# Nanobody loops against a PadR regulator

The target is a PadR family transcriptional regulator from Clostridium.

Target sequence: MDKELLKGFIDILILALLTKEDMYTYEISKVIMENSNGEITLGEGTLYPALKRFYSNGYVEYYWVEKDNNLVKRKYYKITDQGREYLNSKVNDFKRLTLLVNKFL

Starting nanobody, numbered sequentially along its chain: EVQLVESGGGLVQPGGSLTLSCAASGFTFGFYSMAWYRQAPGKKRELVAYILVTGRTNYMDSVKGRFTISRDNAKNSVYLQMNSLRAEDTAVYYCAKVLSYMRYTGTLEIDYWGQGTLVTVSS

This is the structural model for those sequences.
Amino acid sequence: MDKELLKGFIDILILALLTKEDMYTYEISKVIMENSNGEITLGEGTLYPALKRFYSNGYVEYYWVEKDNNLVKRKYYKITDQGREYLNSKVNDFKRLTLLVNKFL
Amino acid sequence: EVQLVESGGGLVQPGGSLTLSCAASGFTFGFYSMAWYRQAPGKKRELVAYILVTGRTNYMDSVKGRFTISRDNAKNSVYLQMNSLRAEDTAVYYCAKVLSYMRYTGTLEIDYWGQGTLVTVSS
């Protein structure tokens, strides 16, 4: 997958996944990689900045979950209503772009 | 179009076992949580078990230790292994595609239902 093309869609991938289940960063990266047959790998240098931007814009919240014995804390991300609205807007943009591109093919 | 096709139901004696299967098509299977529900005659449809996108599972109290949900994303399938069956397990069992899981409330929003497979536990 061309990385420059992917940049335009990273927001959709992450937020769409968070509509299905709250997740921490490892789970987000793992599920995306597994379901793209390894074509899409979101490293920390891509995933963390995107999540920080979503948080700053009010598209996600987070909460801490402690694992058994309280040795591990994990930051779970949750999509907000504002995040769902943003996601819907980006999905609509993607659909429009797809239709436009198809006209030139 | 989404299709969920259950199989493996039948008549079994108390204490017996059955494996239910659900073959899924028409969507990217690994991106969705899956669930089994059941509906006994005269009762509301109730959640039996679910398996999340991440692989986390949950079971209703009355089936814990007896039922196991699993999935095979390569085969687009979800399974329910039912052991130590009891008369009260008699129901139509439905495979369900979960649209979303709300971790805080433990609530599932269901997108599509299968047609169901009948399980009868009787002497």
């Amino acid at each position: 997958m061309d990385k420059e093309l992917l940049k335009g869609f990273i927001d959709i991938l992450i937020l769409a996944l968070l509509t299905k289940e709250d997740m921490y960063t490892y789970e987000i990266s793992k599920v995306i990689m597994e379901n793209s047959n390894g074509e899409i790998t979101l490293g920390e240098g891509t995933l963390y900045p995107a999540l920080k931007r979503f948080y700053s814009n009010g598209y996600v919240e987070y909460y801490w979950v402690e694992k058994d014995n309280n040795l591990v804390k994990r930051k779970y991300y949750k999509i907000t209503d504002q995040g769902r609205e943003y996601l819907n807007s980006k999905v609509n943009d993607f659909k429009r772009l797809t239709l436009l591109v198809n006209k030139f093919l | 179009e989404v299709q969920l096709v259950e199989s493996g139901g039948g008549l079994v004696q108390p204490g017996g076992s059955l494996t239910l299967s659900c073959a899924a098509s028409g969507f990217t299977f690994g991106f969705y949580s899956m669930a089994w529900y059941r509906q006994a005659p005269g009762k509301k449809r109730e959640l039996v078990a679910y398996i999340l996108v991440t692989g986390r599972t949950n079971y209703m109290d009355s089936v814990k230790g007896r039922f196991t949900i699993s999935r095979d994303n390569a085969k687009n399938s979800v399974y329910l292994q039912m052991n130590s069956l009891r008369a009260e397990d008699t129901a139509v069992y439905y495979c369900a595609k979960v649209l979303s899981y709300m971790r805080y409330t433990g609530t599932l929003e269901i997108d599509y239902w299968g047609q169901g497979t009948l399980v009868t536990v009787s002497s």

Every structure and binding outcome here comes from prediction, and none has been measured.

## The flanks: CDR1 and CDR3

What happens when two large binder side chains shrink, with F31S in CDR1 and R103T in CDR3?

Prediction: a large loss. Phe31 lies against target Val31 and Asn35, and Arg103 against target Tyr63, but the candidate has no reliable placement. This pair alone cannot tell us which swap is responsible.

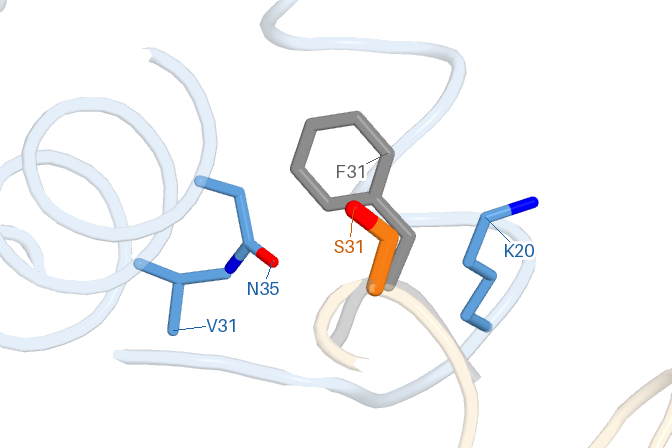
F31S, overlaid on the earlier pose near target Lys20, Val31 and Asn35, with the old side chain gray, the new one orange and target residues blue. Each close-up shows one of several predicted models, with close polar atoms joined by dashes; a bond that most other predictions lack is treated as absent in the text.

What about R103L alone?

Prediction: binding is essentially unchanged, and the start remains the current lead. Leu103 gives up target Tyr63 and only grazes Asp22, whose backbone gains a hydrogen bond from binder Arg56. Arg103 seems dispensable, which casts suspicion on F31S in the previous pair.

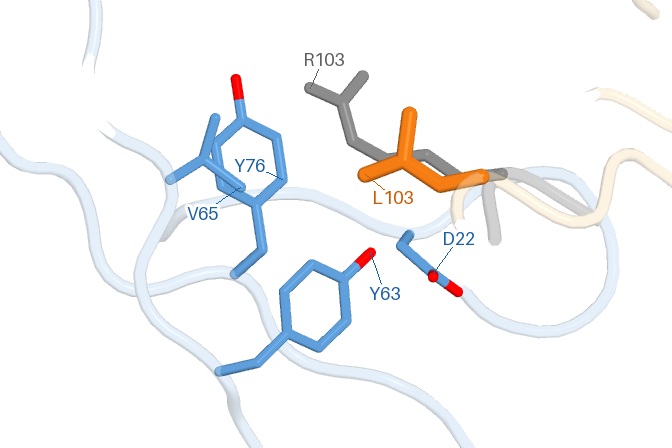
R103L with target Asp22, Tyr63, Val65 and Tyr76.

How does CDR1 take a proline, S33P?

Prediction: the modelled interface improves, and S33P is carried forward. Ser33 only brushes target Glu21, whereas Pro33 rests against Lys20. Binder Phe31 also shifts from target Val31 to Lys20, and binder Thr28 meets target Asn35. The rigid ring may shape the loop while covering the lysine's hydrocarbon stem.

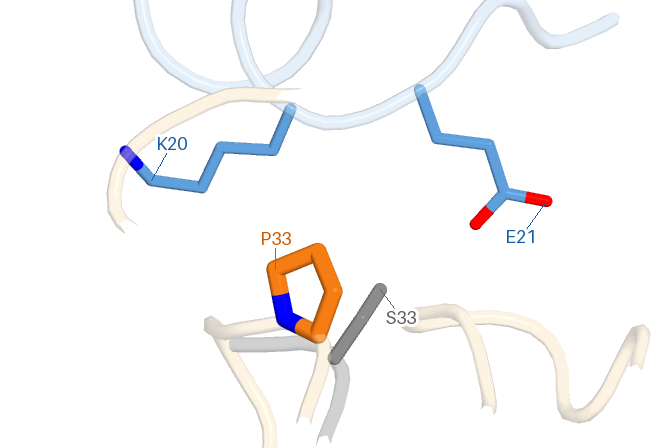
S33P beside target Lys20 and Glu21.

Does it matter if the nearby aromatic ring becomes an amide, F31Q?

Prediction: this candidate binds more weakly. In the current lead, Phe31 touches target Ala16, Leu17, Lys20 and Asn35. Gln31 keeps only Asn35, without the backbone hydrogen bond Phe31 makes there, and binder Thr28 loses its contact. A polar amide probably suits this largely nonpolar patch less well.

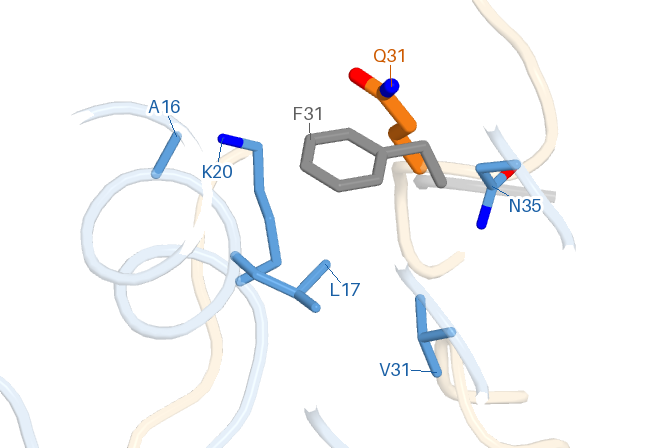
F31Q among target Ala16, Leu17, Lys20 and Asn35.

## Around target Lys20, Glu21 and Asn35

What follows from T54K in CDR2 together with Y101T in CDR3?

Prediction: binding is greatly reduced, with no dependable pose. Thr54 hydrogen-bonds to target Glu21 through both backbone and side chain and touches Met23 and Glu27, while binder Tyr101 only skims target Thr19 and Lys20. Lysine may fit poorly despite the nearby acids, but neither swap is tested alone.

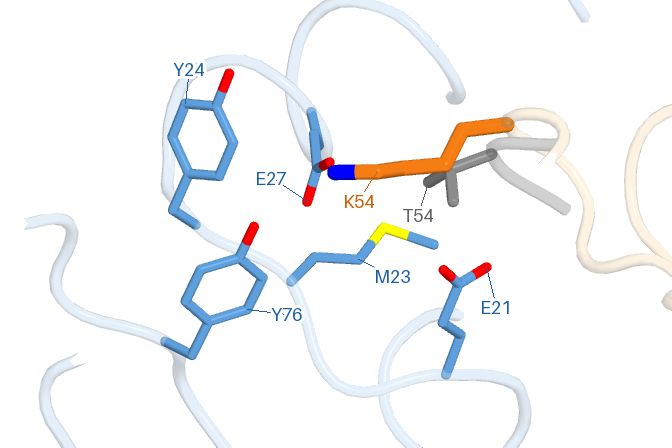
T54K, overlaid on the earlier pose near target Glu21, Met23 and Glu27.

Suppose CDR1 takes an arginine, P33R: what then?

Prediction: strongly unfavorable. Pro33 sits against target Lys20, and with Arg33 no convincing complex emerges. A long, positive side chain may both crowd that lysine and repel it.

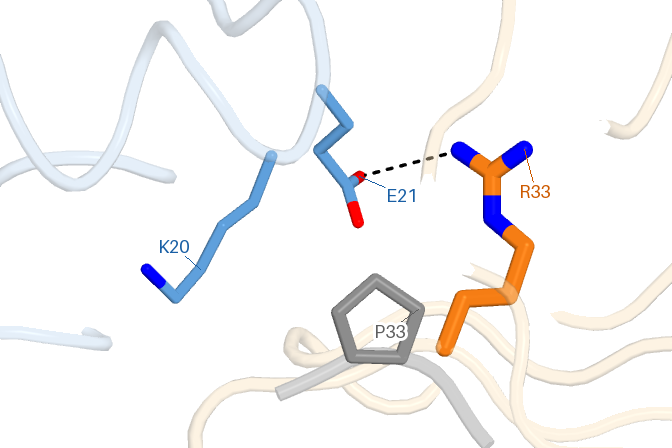
P33R beside target Lys20 and Glu21.

And an arginine earlier in the same loop, T28R?

Prediction: binding is reduced. Threonine and arginine both lean on target Asn35, so the contacts do not explain the difference.

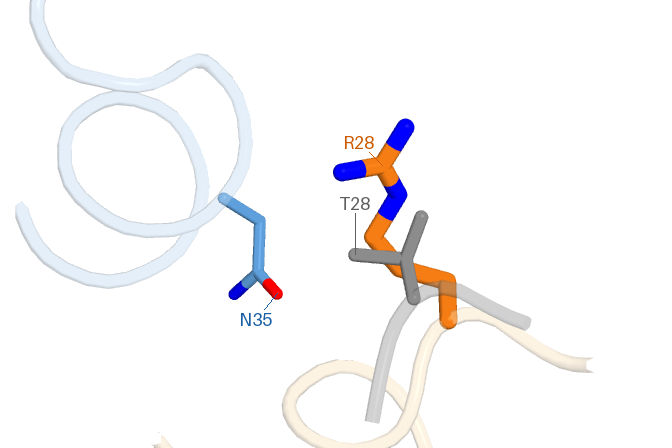
T28R next to target Asn35.

What if two small residues grow, G30Y in CDR1 and S100L in CDR3?

Prediction: a large loss, leaving the nanobody's position uncertain. Gly30 has a backbone hydrogen bond to target Asn35, and binder Ser100 lightly touches target Thr19. Either site could be short of room.

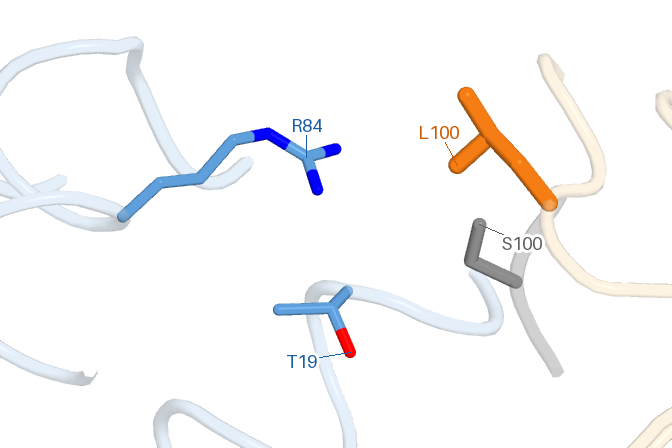
S100L with target Thr19 and Arg84.

How does CDR2 respond to V53R?

Prediction: the modelled interface deteriorates sharply. Val53 nestles against target Met23 and Val31 while its backbone hydrogen-bonds to Glu21. Arginine yields no trustworthy pose, plausibly because a long, charged group is ill suited to this greasy spot.

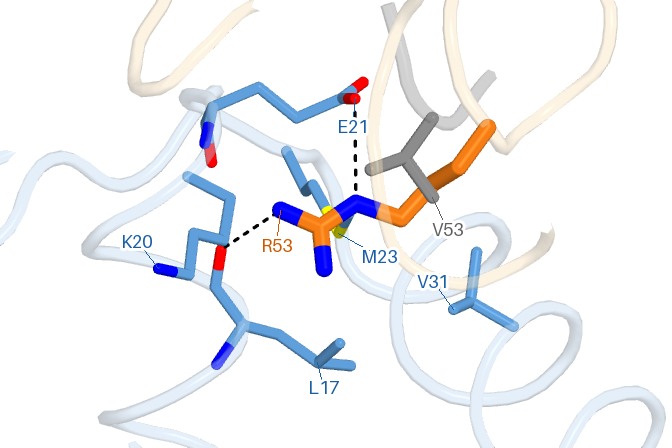
V53R among target Leu17, Glu21, Met23 and Val31.

What comes of pairing F31Y in CDR1 with L52D in CDR2?

Prediction: the candidate binds far more weakly and cannot be placed with confidence. Tyrosine adds a hydroxyl to the ring facing target Ala16 and Leu17, while aspartate puts a negative charge where Leu52 touches target Glu21. Either burying the hydroxyl or bringing two acids together could be costly.

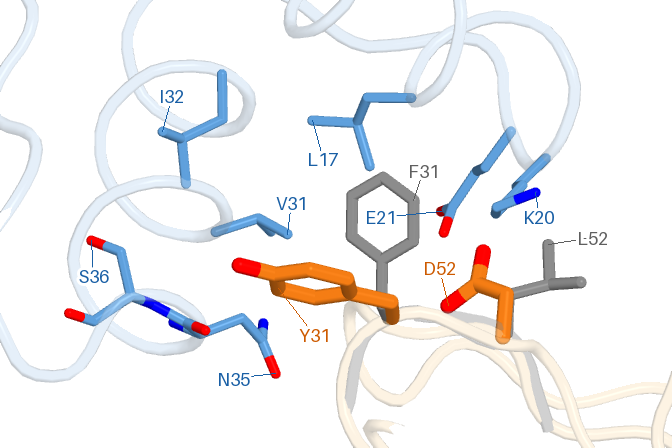
F31Y and L52D, overlaid on the earlier pose near target Leu17, Lys20, Glu21 and Asn35.

What about two new aromatics, R56F in CDR2 and L99Y in CDR3?

Prediction: another large loss, with no settled pose. Arg56 forms salt bridges to target Glu21 and Glu27 and a hydrogen bond to Tyr76, whereas binder Leu99 scarcely reaches target Lys20. Losing the arginine is the likelier cause, though this pair cannot establish it.

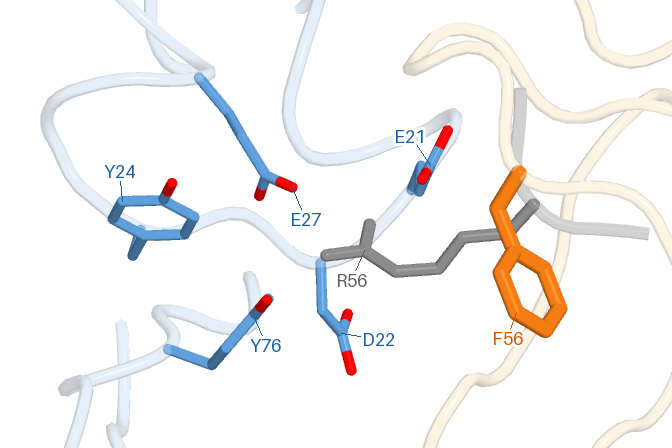
R56F with target Glu21, Glu27 and Tyr76.

## CDR3 and the middle of CDR1

How do L99Q and Y101L fare together in CDR3?

Prediction: a gain, and both join S33P in the current lead. Glancing contacts give way to hydrogen bonds involving the backbone: Gln99 bonds to target Lys20, and Leu101 to target Arg84 and the backbone of Thr19. Binder Arg103 also gains a salt bridge to target Glu61 and a hydrogen bond to the Ile79 backbone. The loop seems to seat differently, though neither swap can be credited alone.

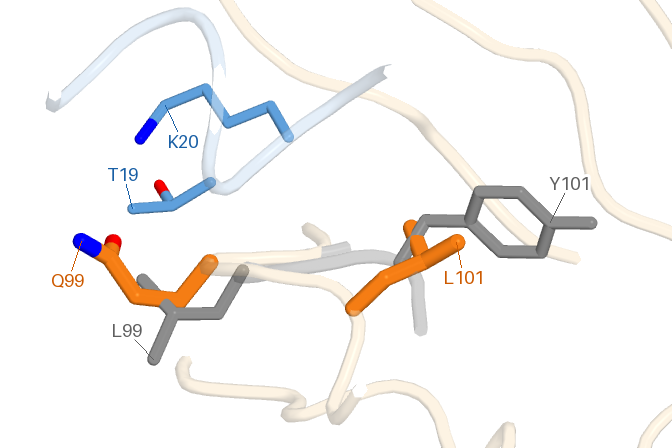
L99Q and Y101L beside target Thr19 and Lys20.

What does G30H do in CDR1?

Prediction: binding is greatly reduced. Gly30 offers only its backbone hydrogen bond to target Asn35, while His30 hydrogen-bonds to Asn35 and presses against both it and Glu34. These added contacts do not explain the result. Glycine may permit a backbone shape that larger residues resist, which would also fit the candidate carrying G30Y.

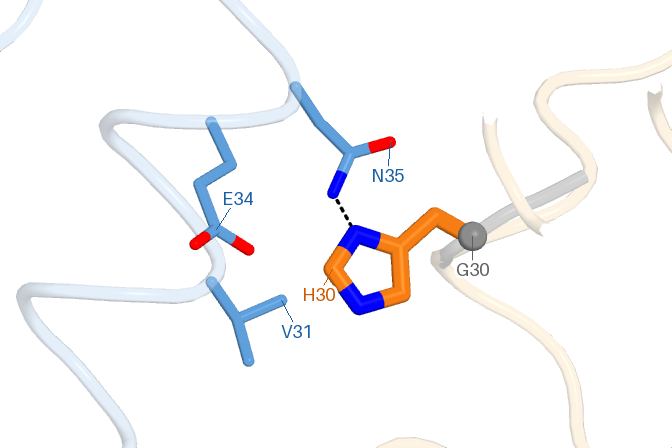
G30H near target Val31, Glu34 and Asn35.

And next door, F31L?

Prediction: this candidate binds more tightly and becomes the current lead. Phe31, by now against target Leu17 and Lys20, gives way to a leucine against Asn35. Binder Arg56 gains a hydrogen bond to the target Asp22 backbone, while binder Gly30 loses its bond to Asn35. That trade offers no clear explanation, but leucine may preserve a useful hydrophobic character that glutamine lacks.

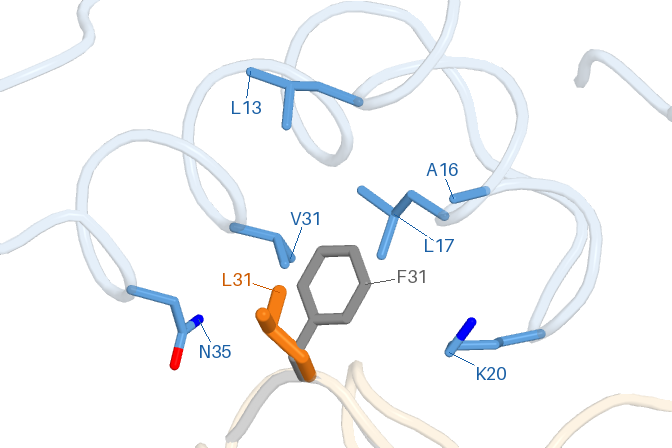
F31L among target Leu17, Lys20, Val31 and Asn35.

## CDR2 and the outer part of CDR3

What is the effect of T54M in CDR2 with R103S in CDR3?

Prediction: binding stays about the same, and neither swap is kept. Met54 retains the backbone hydrogen bond to target Glu21 but loses threonine's side-chain bond and its contact with Met23. Arg103 now lies close to the like charge of target Lys78, whereas Ser103 hydrogen-bonds to target Asp22. The swaps may each be neutral, or they may cancel.

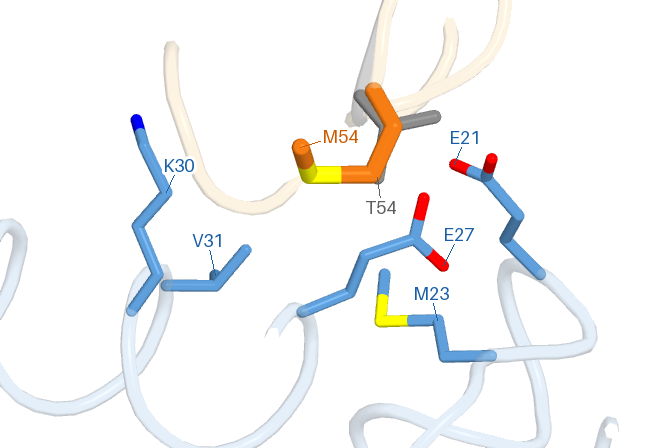
T54M with target Glu21, Met23 and Glu27.

What does R56F do by itself in CDR2?

Prediction: strongly unfavorable, with no reliable complex. Phenylalanine could in principle lie against target Tyr76, but it cannot replace the salt bridges to Glu21 and Glu27 or the hydrogen bonds to Asp22 and Tyr76. This swap could therefore account for the earlier loss alongside L99Y.

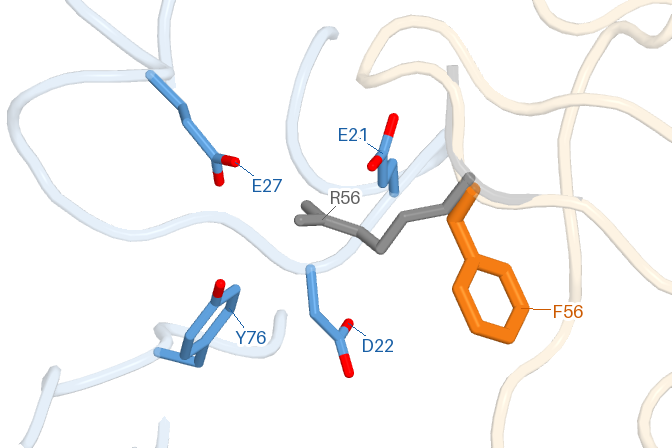
R56F, overlaid on the earlier pose near target Glu21, Asp22, Glu27 and Tyr76.

How does V53R in CDR2 behave now that the other two loops have changed?

Prediction: again a large loss, and again no secure placement. Valine still covers target Met23 and Val31 in the current lead, and the changes elsewhere apparently cannot make up for disturbing that fit.

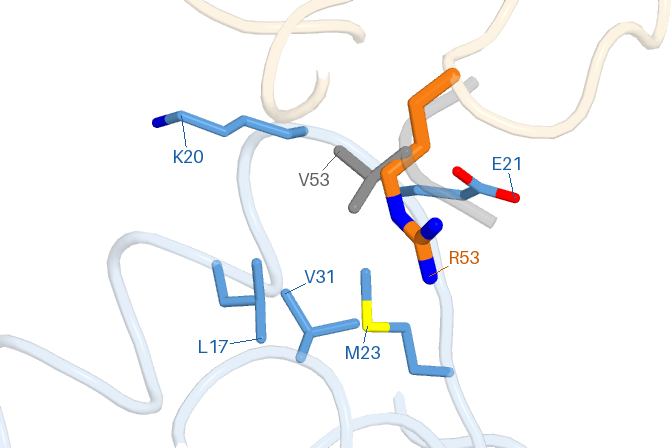
V53R beside target Lys20, Glu21, Met23 and Val31.

What about Y104N, further along CDR3?

Prediction: binding is effectively unchanged, so Tyr104 stays. The tyrosine has no consistent target partner, and asparagine only brushes target Lys78, suggesting a peripheral position.

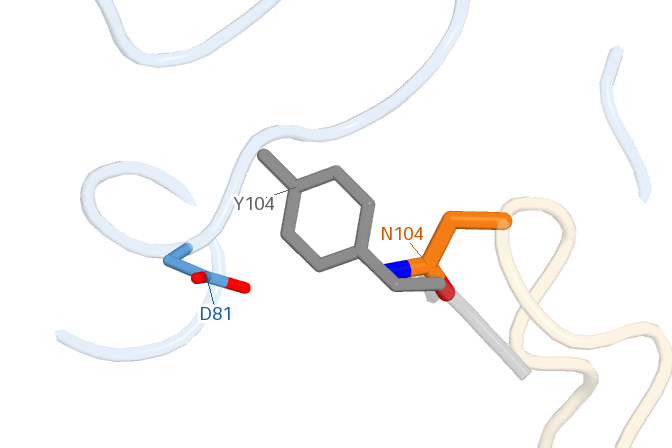
Y104N with target Asp81.

What if a charge in CDR2 is reversed, R56E?

Prediction: the modelled interface deteriorates severely, leaving no credible pose. Arg56 pairs with target Glu21 and Glu27, and glutamate would be expected to repel both. Together with R56F, this points to a need for positive charge and hydrogen-bond donors.

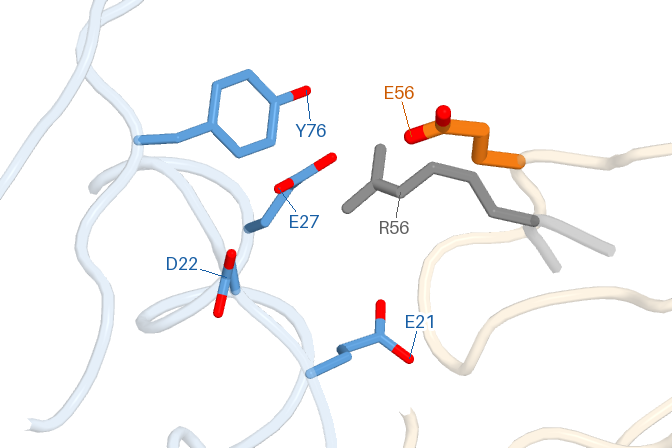
R56E among target Glu21, Asp22, Glu27 and Tyr76.

## The whole interface

The best design overall carries F31L, S33P, L99Q and Y101L, and is predicted to bind far more tightly than the start, with a confidently modelled interface.

Its sequence: EVQLVESGGGLVQPGGSLTLSCAASGFTFGLYPMAWYRQAPGKKRELVAYILVTGRTNYMDSVKGRFTISRDNAKNSVYLQMNSLRAEDTAVYYCAKVQSLMRYTGTLEIDYWGQGTLVTVSS

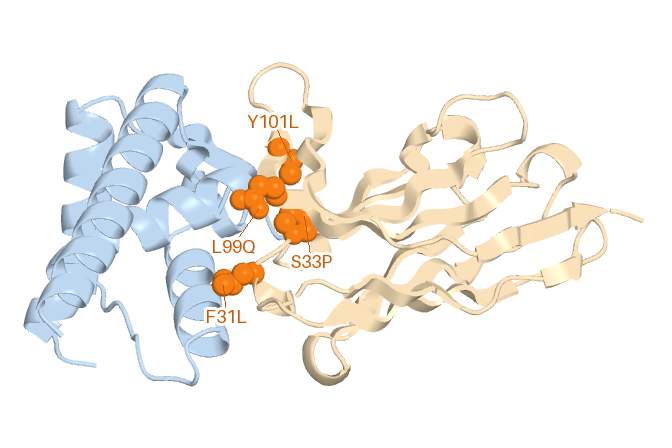
The whole complex, with the target pale blue, the binder pale orange and the side chains that differ from the start as orange spheres.

What does this target want from a binder? The predictions favor a CDR2 built around target Glu21. Binder Arg56 bridges Glu21 and Glu27, a compact hydrophobic Val53 covers target Met23 and Val31, and the backbones of binder residues 53 and 54 hydrogen-bond to Glu21, with Leu52 alongside.

In CDR1 they favor Thr28, Gly30 and a nonpolar residue at 31, where leucine does best among those tried, with Tyr32 and Pro33 against target Lys20. In CDR3 they favor Gln99 and Leu101 as a pair, with the backbone of Leu101 bonded to target Thr19 and Arg84. Binder positions 103 and 104 appear tolerant.

They disfavor arginine at binder positions 28, 33 and 53, bulk at 30, glutamine at 31, and an aromatic or acidic replacement for Arg56. Aspartate at 52 and lysine at 54 are suspect too, though each appears only in a pair. Positive charge is predicted to pay off where it meets the target's acids directly, as Arg56 does.